# A Minibinder Against TonB: Testing Mutations at the Interface

The target is the energy transducer TonB from Bacteroidales, a protein that helps power transport across the bacterial outer membrane. The binder is an 83-residue bundle of three helices.

Target sequence: MKRTMIFLLLTLTLCTGSALAQNFGTSSDKVFTAVEQMPQFPGGDSKLMKYISENIKYPETDECVDGQVIVQFVVTKTGEVGDVKVVRHLHPMFDEEAVRVVKSLPKFIPGRMNGVPVNVWYTLPVRFHPEHNIPESLSPIDGIIIE

Starting binder sequence: DDEEEEELEEYIEMMLEVLEVLLEQLREDVKEVENEEFAQMFRSLEAMLKEIKNSDASPEEKIEQIEILYYLIRILALMIMAQ

Predicted complex (target, then binder):
């Protein structure tokens, strides 16, 4: 990534530091769409993705659904998962399961603005793979040429 | 190994779609503010997303580029909120 990105980063950092310090953070009901320090799952994104993969349940359906649901939820100033909404739909049963697993998430490290914990919208993709087994009786030739 | 590379490529695909959603939402905020400088910054972010999608970069490089783009989206959102 180029010098243009470095200039953008430097410029935006200077602007946000000054303006945001003046205008934020007395309302306990406000939910920020972006903050200086975003909420983080304990152990980072890899642990979050692992939690999702270990707790997600593929819904029983006739349809072979392969895709993702994108969920937005509030991480509160105490790190708890609050309101949850689906912003990219896949299928009603899968949307519902995505919401369930998100609501089951343990506490996050809360987001911060000017060093103060605040409520923040967090965006999370929830990926679903069909749990269909590839037939283990595939011939060695067919198995080698799996496409 | 092959499973790790496949997991990285899936992660990249998932995150690129998240960035698309975030940019769609940010586009509305940019339009509302009616600030030409922010509009130009936004167009640069859209161009960066397309560049990442079309690049021959390694999965590890794409993940770094995705993280940078995510950060820049956040920064522009913060600047808009400060209006």

The structures here are computed models, and whether each change helps or hurts binding is likewise a computed prediction that no experiment has confirmed.

The site on the target has two halves. One is greasy: an N-terminal helix with Leu8, Leu9, Leu12 and Leu20, next to a loop around Ala34 and Val35. The other is a more polar strand surface with Gln68, Gln72, Arg88, Pro125 and Arg127. Helix 1 of the binder covers the strands, while helices 2 and 3 lie mostly against the greasy half. Each trial starts from the best design so far.

## Trial 1: Y71H + M81R

This pair of mutations is predicted to weaken binding by a wide margin, so the starting design remains the best. Both residues sit on the binder's helix 3, where Tyr71 packs against target Leu9 and Met81 against target Ala34. With His71 and Arg81, the model gives no trustworthy placement, so the new contacts cannot be read. Putting polar or charged groups on greasy ground may be the problem, but the two mutations cannot be separated.

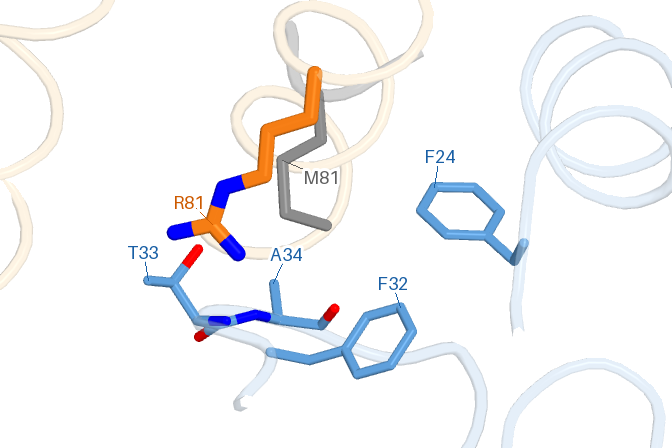
Close-up of M81R near target Phe24, Phe32, Thr33 and Ala34, with the old side chain gray, the new one orange and the target blue; the variant is laid onto the earlier design's pose. The close-ups each come from a single predicted structure, whose polar contacts are dashed; the description keeps to bonds found in a majority of the models.

## Trial 2: Q25N

The mutant is predicted to bind more weakly, and the best design so far is unchanged. Gln25, on helix 1, hydrogen-bonds to target Gln72. Asn carries the same amide on a shorter side chain and hardly reaches Gln72, so lost reach is the likely reason. Small gains nearby, such as binder Val21 meeting target Ile70, do not make up for it in the prediction.

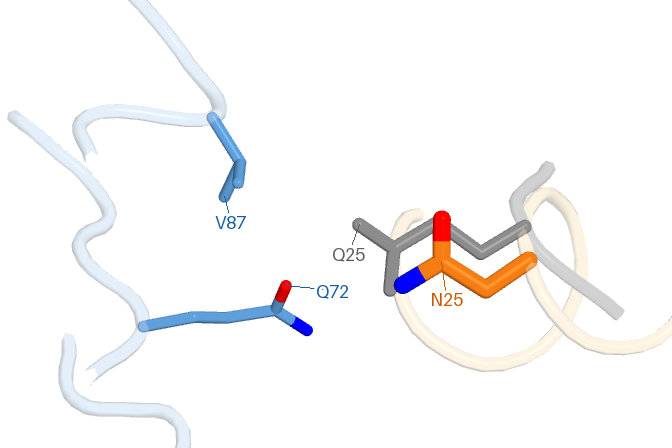
Close-up of Q25N with target Gln72 and Val87.

## Trial 3: E4I + L78I

Together these mutations are predicted to strengthen binding, and the double mutant becomes the best design so far. Residue 4, near the start of helix 1, has no steady target contact before or after. Leu78, on helix 3, packs against target Leu20, Ala34 and Val35; Ile78 gives up Leu20 but adds Glu36 and Met113. The branched shape of Ile may suit this pocket better, though the pair leaves the credit unassigned. A few helix 3 contacts with the target's N-terminal helix are also lost.

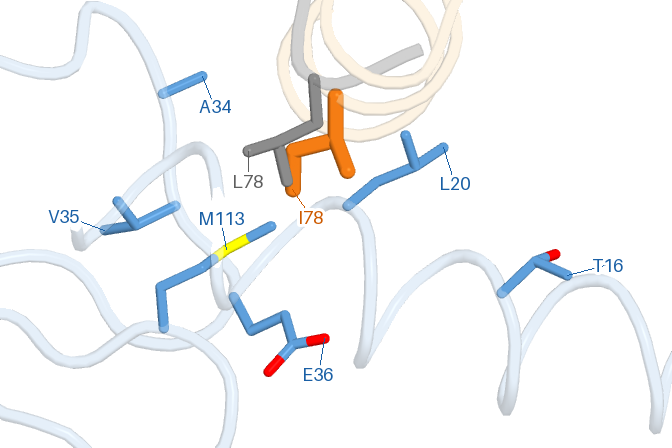
Close-up of L78I with target Thr16, Leu20, Ala34, Val35, Glu36 and Met113.

## Trial 4: M14L + I78V

Binding is predicted to weaken greatly, and the best design so far stays in place. Met14, on helix 1, packs against target Gln68, Pro125 and Arg127, while Ile78 fills the pocket just described. Both replacements are greasy but smaller or differently shaped. The model finds no reliable pose for the variant, so it cannot show which mutation does the damage.

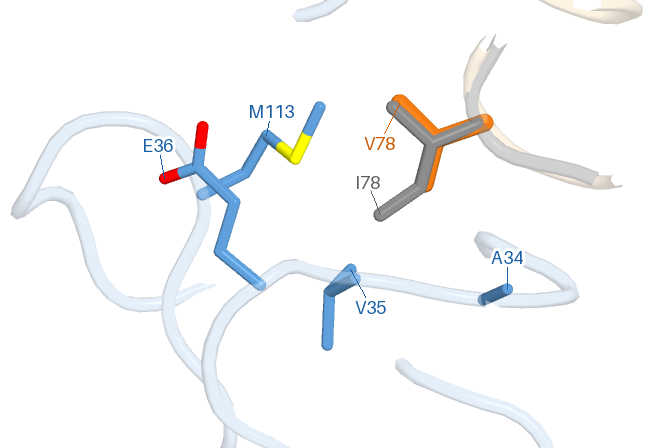
Close-up of I78V with target Ala34, Val35, Glu36 and Met113, the variant laid onto the earlier design's pose.

## Trial 5: E13R + R74M

This double mutant is predicted to bind much more weakly and is not carried forward. Glu13, on helix 1, only grazes target Gln68, and so does Arg13. On helix 3, Arg74 and its replacement Met74 both pack against target Ala34 and Met38. The contacts therefore do not explain the loss. Arg13 does add positive charge on the side of the binder that faces target Arg88 and Arg127, which may contribute.

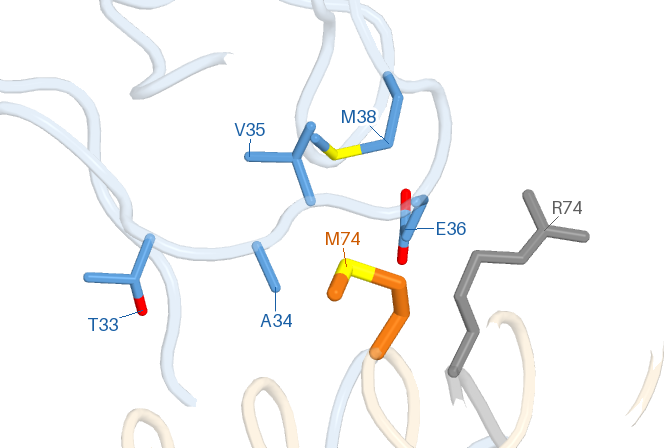
Close-up of R74M with target Thr33, Ala34, Val35, Glu36 and Met38.

## Trial 6: E17H

The change is predicted to weaken binding severely, so the best design so far stands. Glu17, in the middle of helix 1, hydrogen-bonds to target Gln68, packs against Ile70 and forms a salt bridge with Arg88. His17 keeps the link to Gln68 but loses the other two. A bulky ring that can carry positive charge may be a poor neighbor for Arg88.

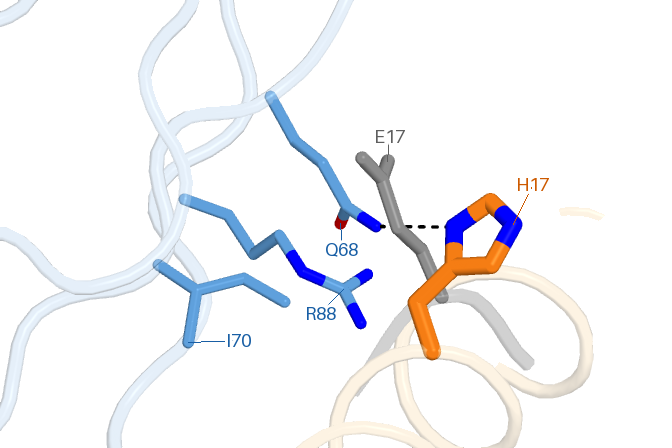
Close-up of E17H with target Gln68, Ile70 and Arg88.

## Trial 7: I78V

On its own, this mutation is predicted to make binding far weaker, and Ile78 is kept. Val is branched like Ile but one carbon smaller. It holds on to target Ala34 and picks up Phe24, yet loses Val35, Glu36 and Met113. The likely reason is that Val is too small to fill the pocket.

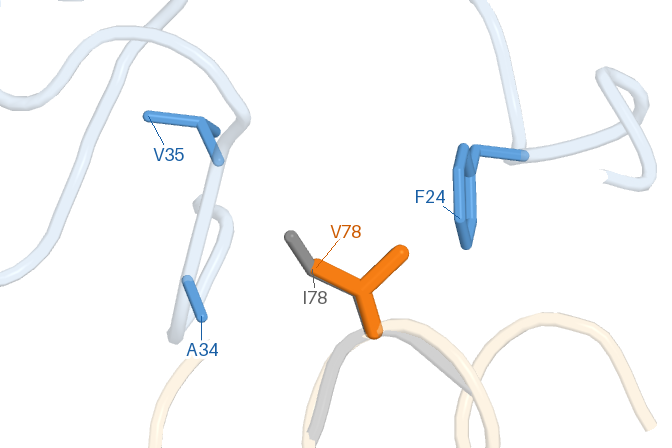
Close-up of I78V with target Phe24, Ala34 and Val35, the old binder laid onto the new pose.

## Trial 8: M14Y + A82M

The predicted result is a large loss of binding, leaving the best design so far untouched. Met14 lies against target Gln68, Pro125 and Arg127; Ala82, near the end of helix 3, only brushes target Phe24. Both new side chains are bulkier, and the model no longer settles on a dependable pose. Crowding is a plausible cause, but the trial cannot say at which position.

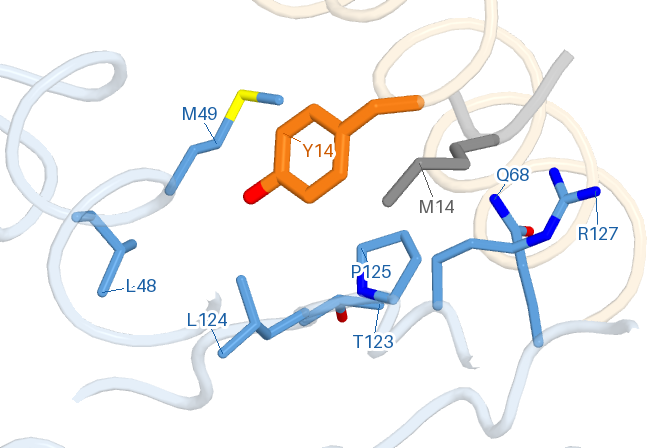
Close-up of M14Y with target Leu48, Met49, Gln68, Thr123, Leu124, Pro125 and Arg127.

## Trial 9: E20Q + I78D

This pair is predicted to bind far more weakly, and neither mutation is kept. Glu20, on helix 1, forms a salt bridge with target Arg88, whereas neutral Gln20 scarcely meets it. Asp78 puts a charge where Ile78 was packing and retains only a slight touch on Ala34. The whole binder shifts, and contacts from Glu10 and Met81 disappear too. Lost charge pairing and a charge in a greasy pocket both look unfavorable, in unknown proportion.

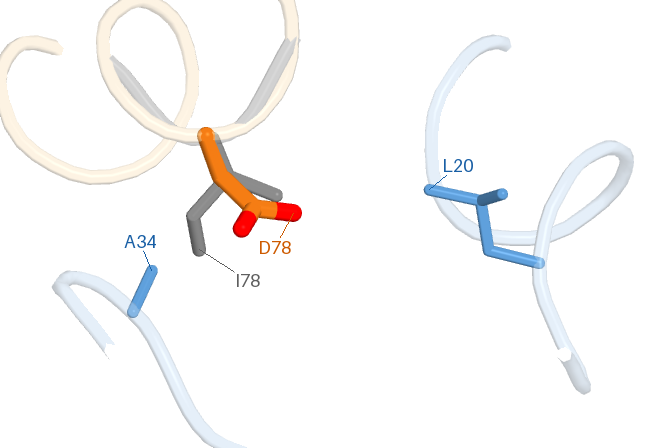
Close-up of I78D with target Leu20 and Ala34, the old binder laid onto the new pose.

## Trial 10: E20D

Here binding is predicted to be weaker, and Glu20 stays. Asp keeps the negative charge on a shorter side chain, but the salt bridge with target Arg88 fades to a light touch and the pose moves. Reach seems to matter here as well as charge.

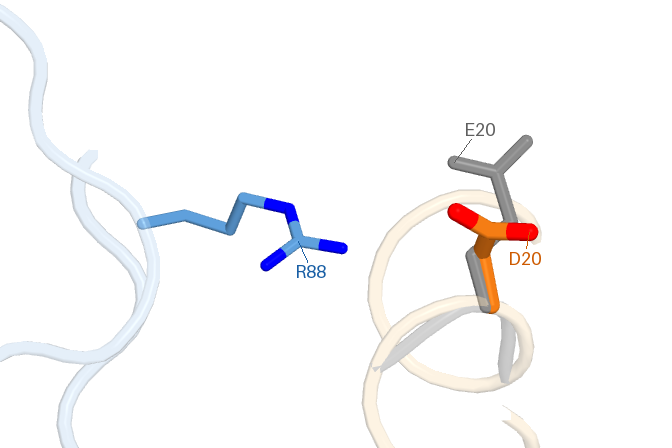
Close-up of E20D with target Arg88, the old binder laid onto the new pose.

## Trial 11: R74M

Tested alone, this mutation is predicted to weaken binding, and Arg74 is retained. Met74 packs against the same target residues, Ala34 and Met38, although the pose shifts. The listed contacts give no clear reason. The loss is smaller than when R74M was paired with E13R, which hints that Arg13 did harm of its own.

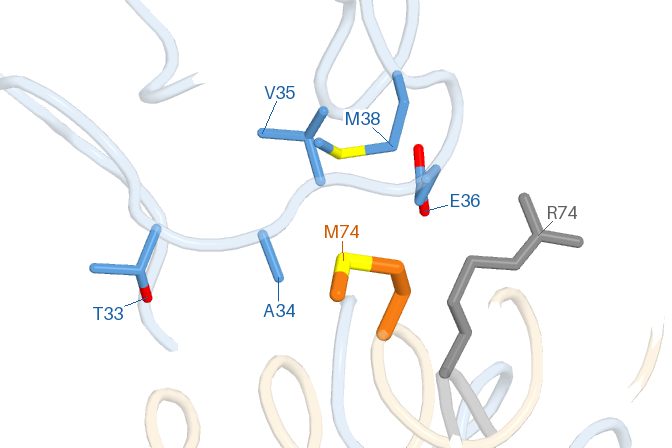
Close-up of R74M with target Thr33, Ala34, Val35, Glu36 and Met38.

## Trial 12: A82I

Predicted binding is essentially unchanged, so the best design so far is not replaced. Ala82 only brushes target Phe24; the larger Ile82 packs against both Phe24 and Ala19. More greasy contact brings no predicted benefit, perhaps because this end of helix 3 lies at the edge of the interface.

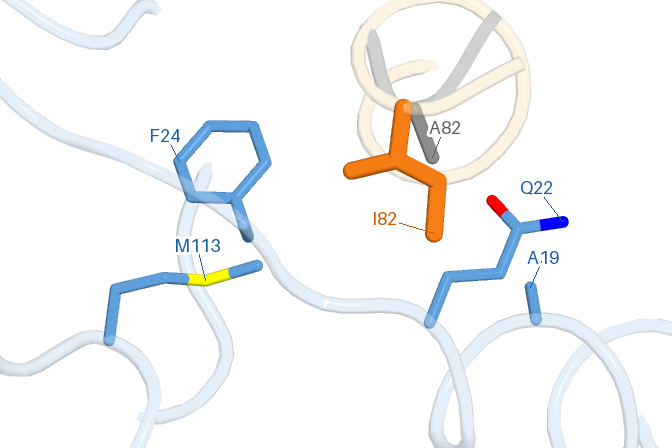
Close-up of A82I with target Ala19, Gln22, Phe24 and Met113, the old binder laid onto the new pose.

## Trial 13: E17S + V18F

Binding is predicted to weaken by a large amount, and the pair is dropped. Ser17 keeps the hydrogen bond to target Gln68 but loses Ile70 and Arg88. Next to it, Phe18 still packs against Thr123 but no longer against Pro125. The pose shifts, and Met14 loses Gln68 and Arg127. The larger ring at position 18 may push the helix out of place, though the trial does not isolate it.

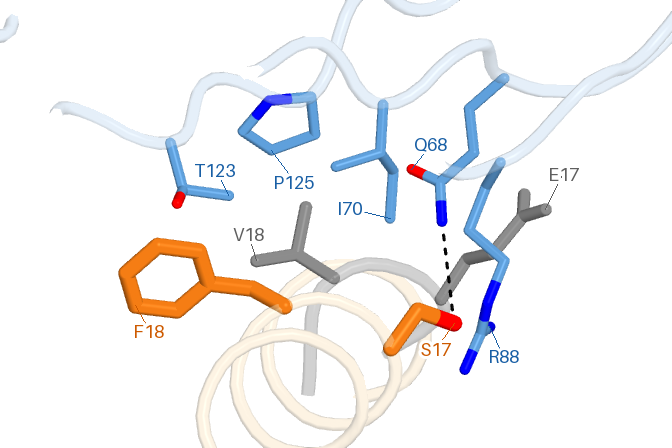
Close-up of E17S and V18F with target Gln68, Ile70, Arg88, Thr123 and Pro125.

## Trial 14: M81Q

This mutation is predicted to leave binding about where it was, and Met81 remains. Met81 packs against target Phe32 and Ala34. Gln81 instead hydrogen-bonds to Thr33 and to the backbone of Thr33 and Ala34. The new polar contacts probably offset the lost greasy packing.

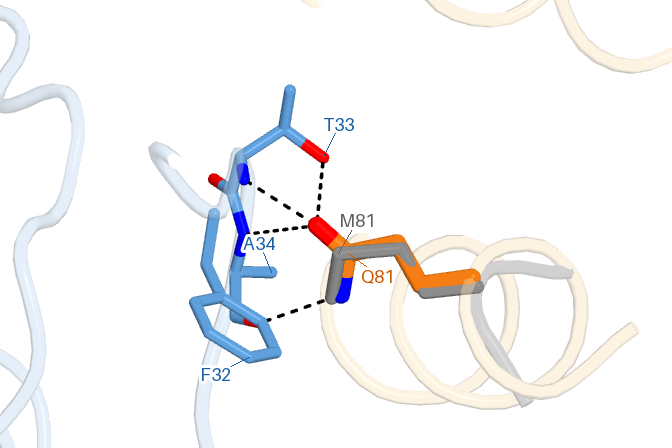
Close-up of M81Q with target Phe32, Thr33 and Ala34, the old binder laid onto the new pose.

## Trial 15: E17G

The mutant is predicted to bind more tightly and becomes the best design so far. Gly17 has no side chain, so the hydrogen bond to target Gln68 and the salt bridge with Arg88 both go, leaving only faint touches. Nearby, binder Val21 gains packing against Ile70. The contact count alone would not suggest a gain; one possibility is that Glu17 paid more to shed its water than its contacts returned. Gly often loosens helices, so this result deserves some caution.

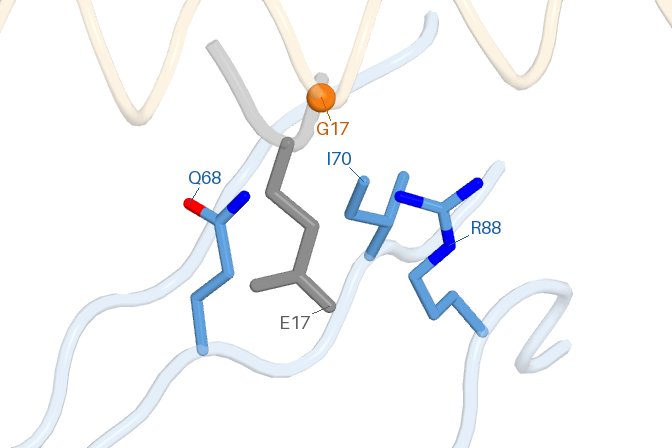
Close-up of E17G with target Gln68, Ile70 and Arg88.

## Trial 16: E20D + A77Q

For this pair, no meaningful change in binding is predicted, and the best design so far holds. Asp20 again loses the salt bridge with target Arg88. On helix 3, Ala77 barely meets target Ala34, while the longer Gln77 packs against it. Arg74 gains a hydrogen bond to the backbone of Thr33, but Ile78 loses Glu36 and Met113. Gains and losses may cancel, and the pair cannot show whether A77Q makes up for E20D.

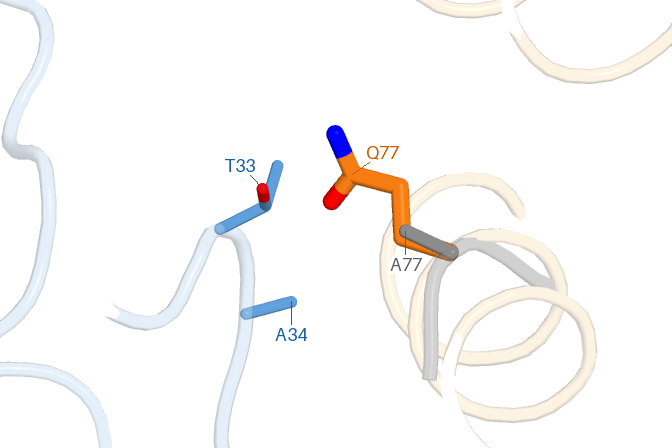
Close-up of A77Q with target Thr33 and Ala34.

## Trial 17: E3Q

The predicted binding barely differs, so the mutation is not adopted. Residue 3, near the start of helix 1, has no steady contact with the target as either Glu or Gln. That fits the flat result.

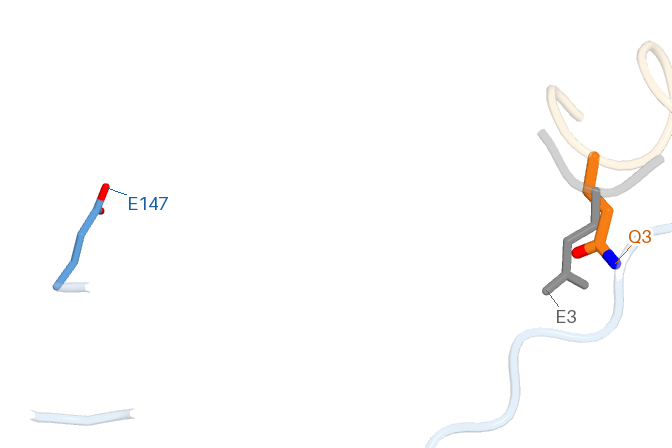
Close-up of E3Q with target Glu147.

## The final design

The overall best is the design from trial 15, which carries E4I, L78I and E17G. It is predicted to bind much more tightly than the starting design.

Final binder sequence: DDEIEEELEEYIEMMLGVLEVLLEQLREDVKEVENEEFAQMFRSLEAMLKEIKNSDASPEEKIEQIEILYYLIRILAIMIMAQ

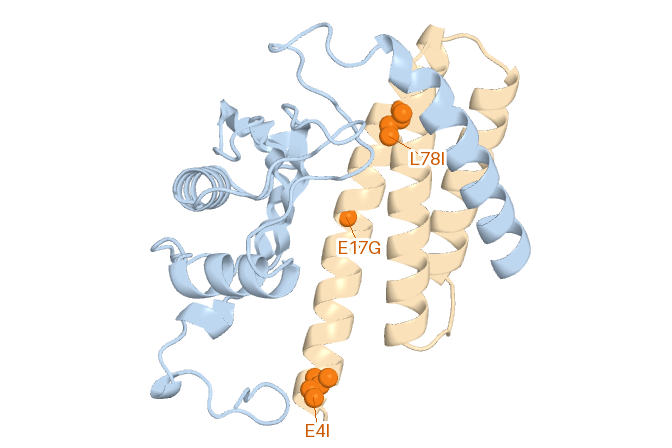
The whole final complex, with the target pale blue, the binder pale orange, and the side chains that differ from the start shown as orange spheres.

## What this target wants from a binder

The predictions favor a greasy helix 3 against the target's N-terminal helix and the Ala34 loop. Position 78 is the most telling: Ile is favored, Val is too small, and Asp does badly, though only in a pair. Position 81 accepts Met or Gln, while Arg appears only in a failed pair. Arg is preferred over Met at 74, for reasons the contacts do not show.

On helix 1, the predictions favor long polar side chains where they reach a partner: Gln25 for target Gln72, and Glu20 for target Arg88. Shortening either one alone costs predicted binding, although Asp20 is tolerated alongside A77Q in the later design. Met14 packs against Gln68, Pro125 and Arg127, and both pairs that replace it fail. Position 17 favors Gly over Glu, and His is clearly disfavored, so a visible salt bridge is not always worth keeping.

Positions 3 and 82 matter little in the changes tried. The main things to avoid are undersized or charged groups in the pocket at 78, shortened side chains at 20 and 25, and, more tentatively, added positive charge facing Arg88 and Arg127.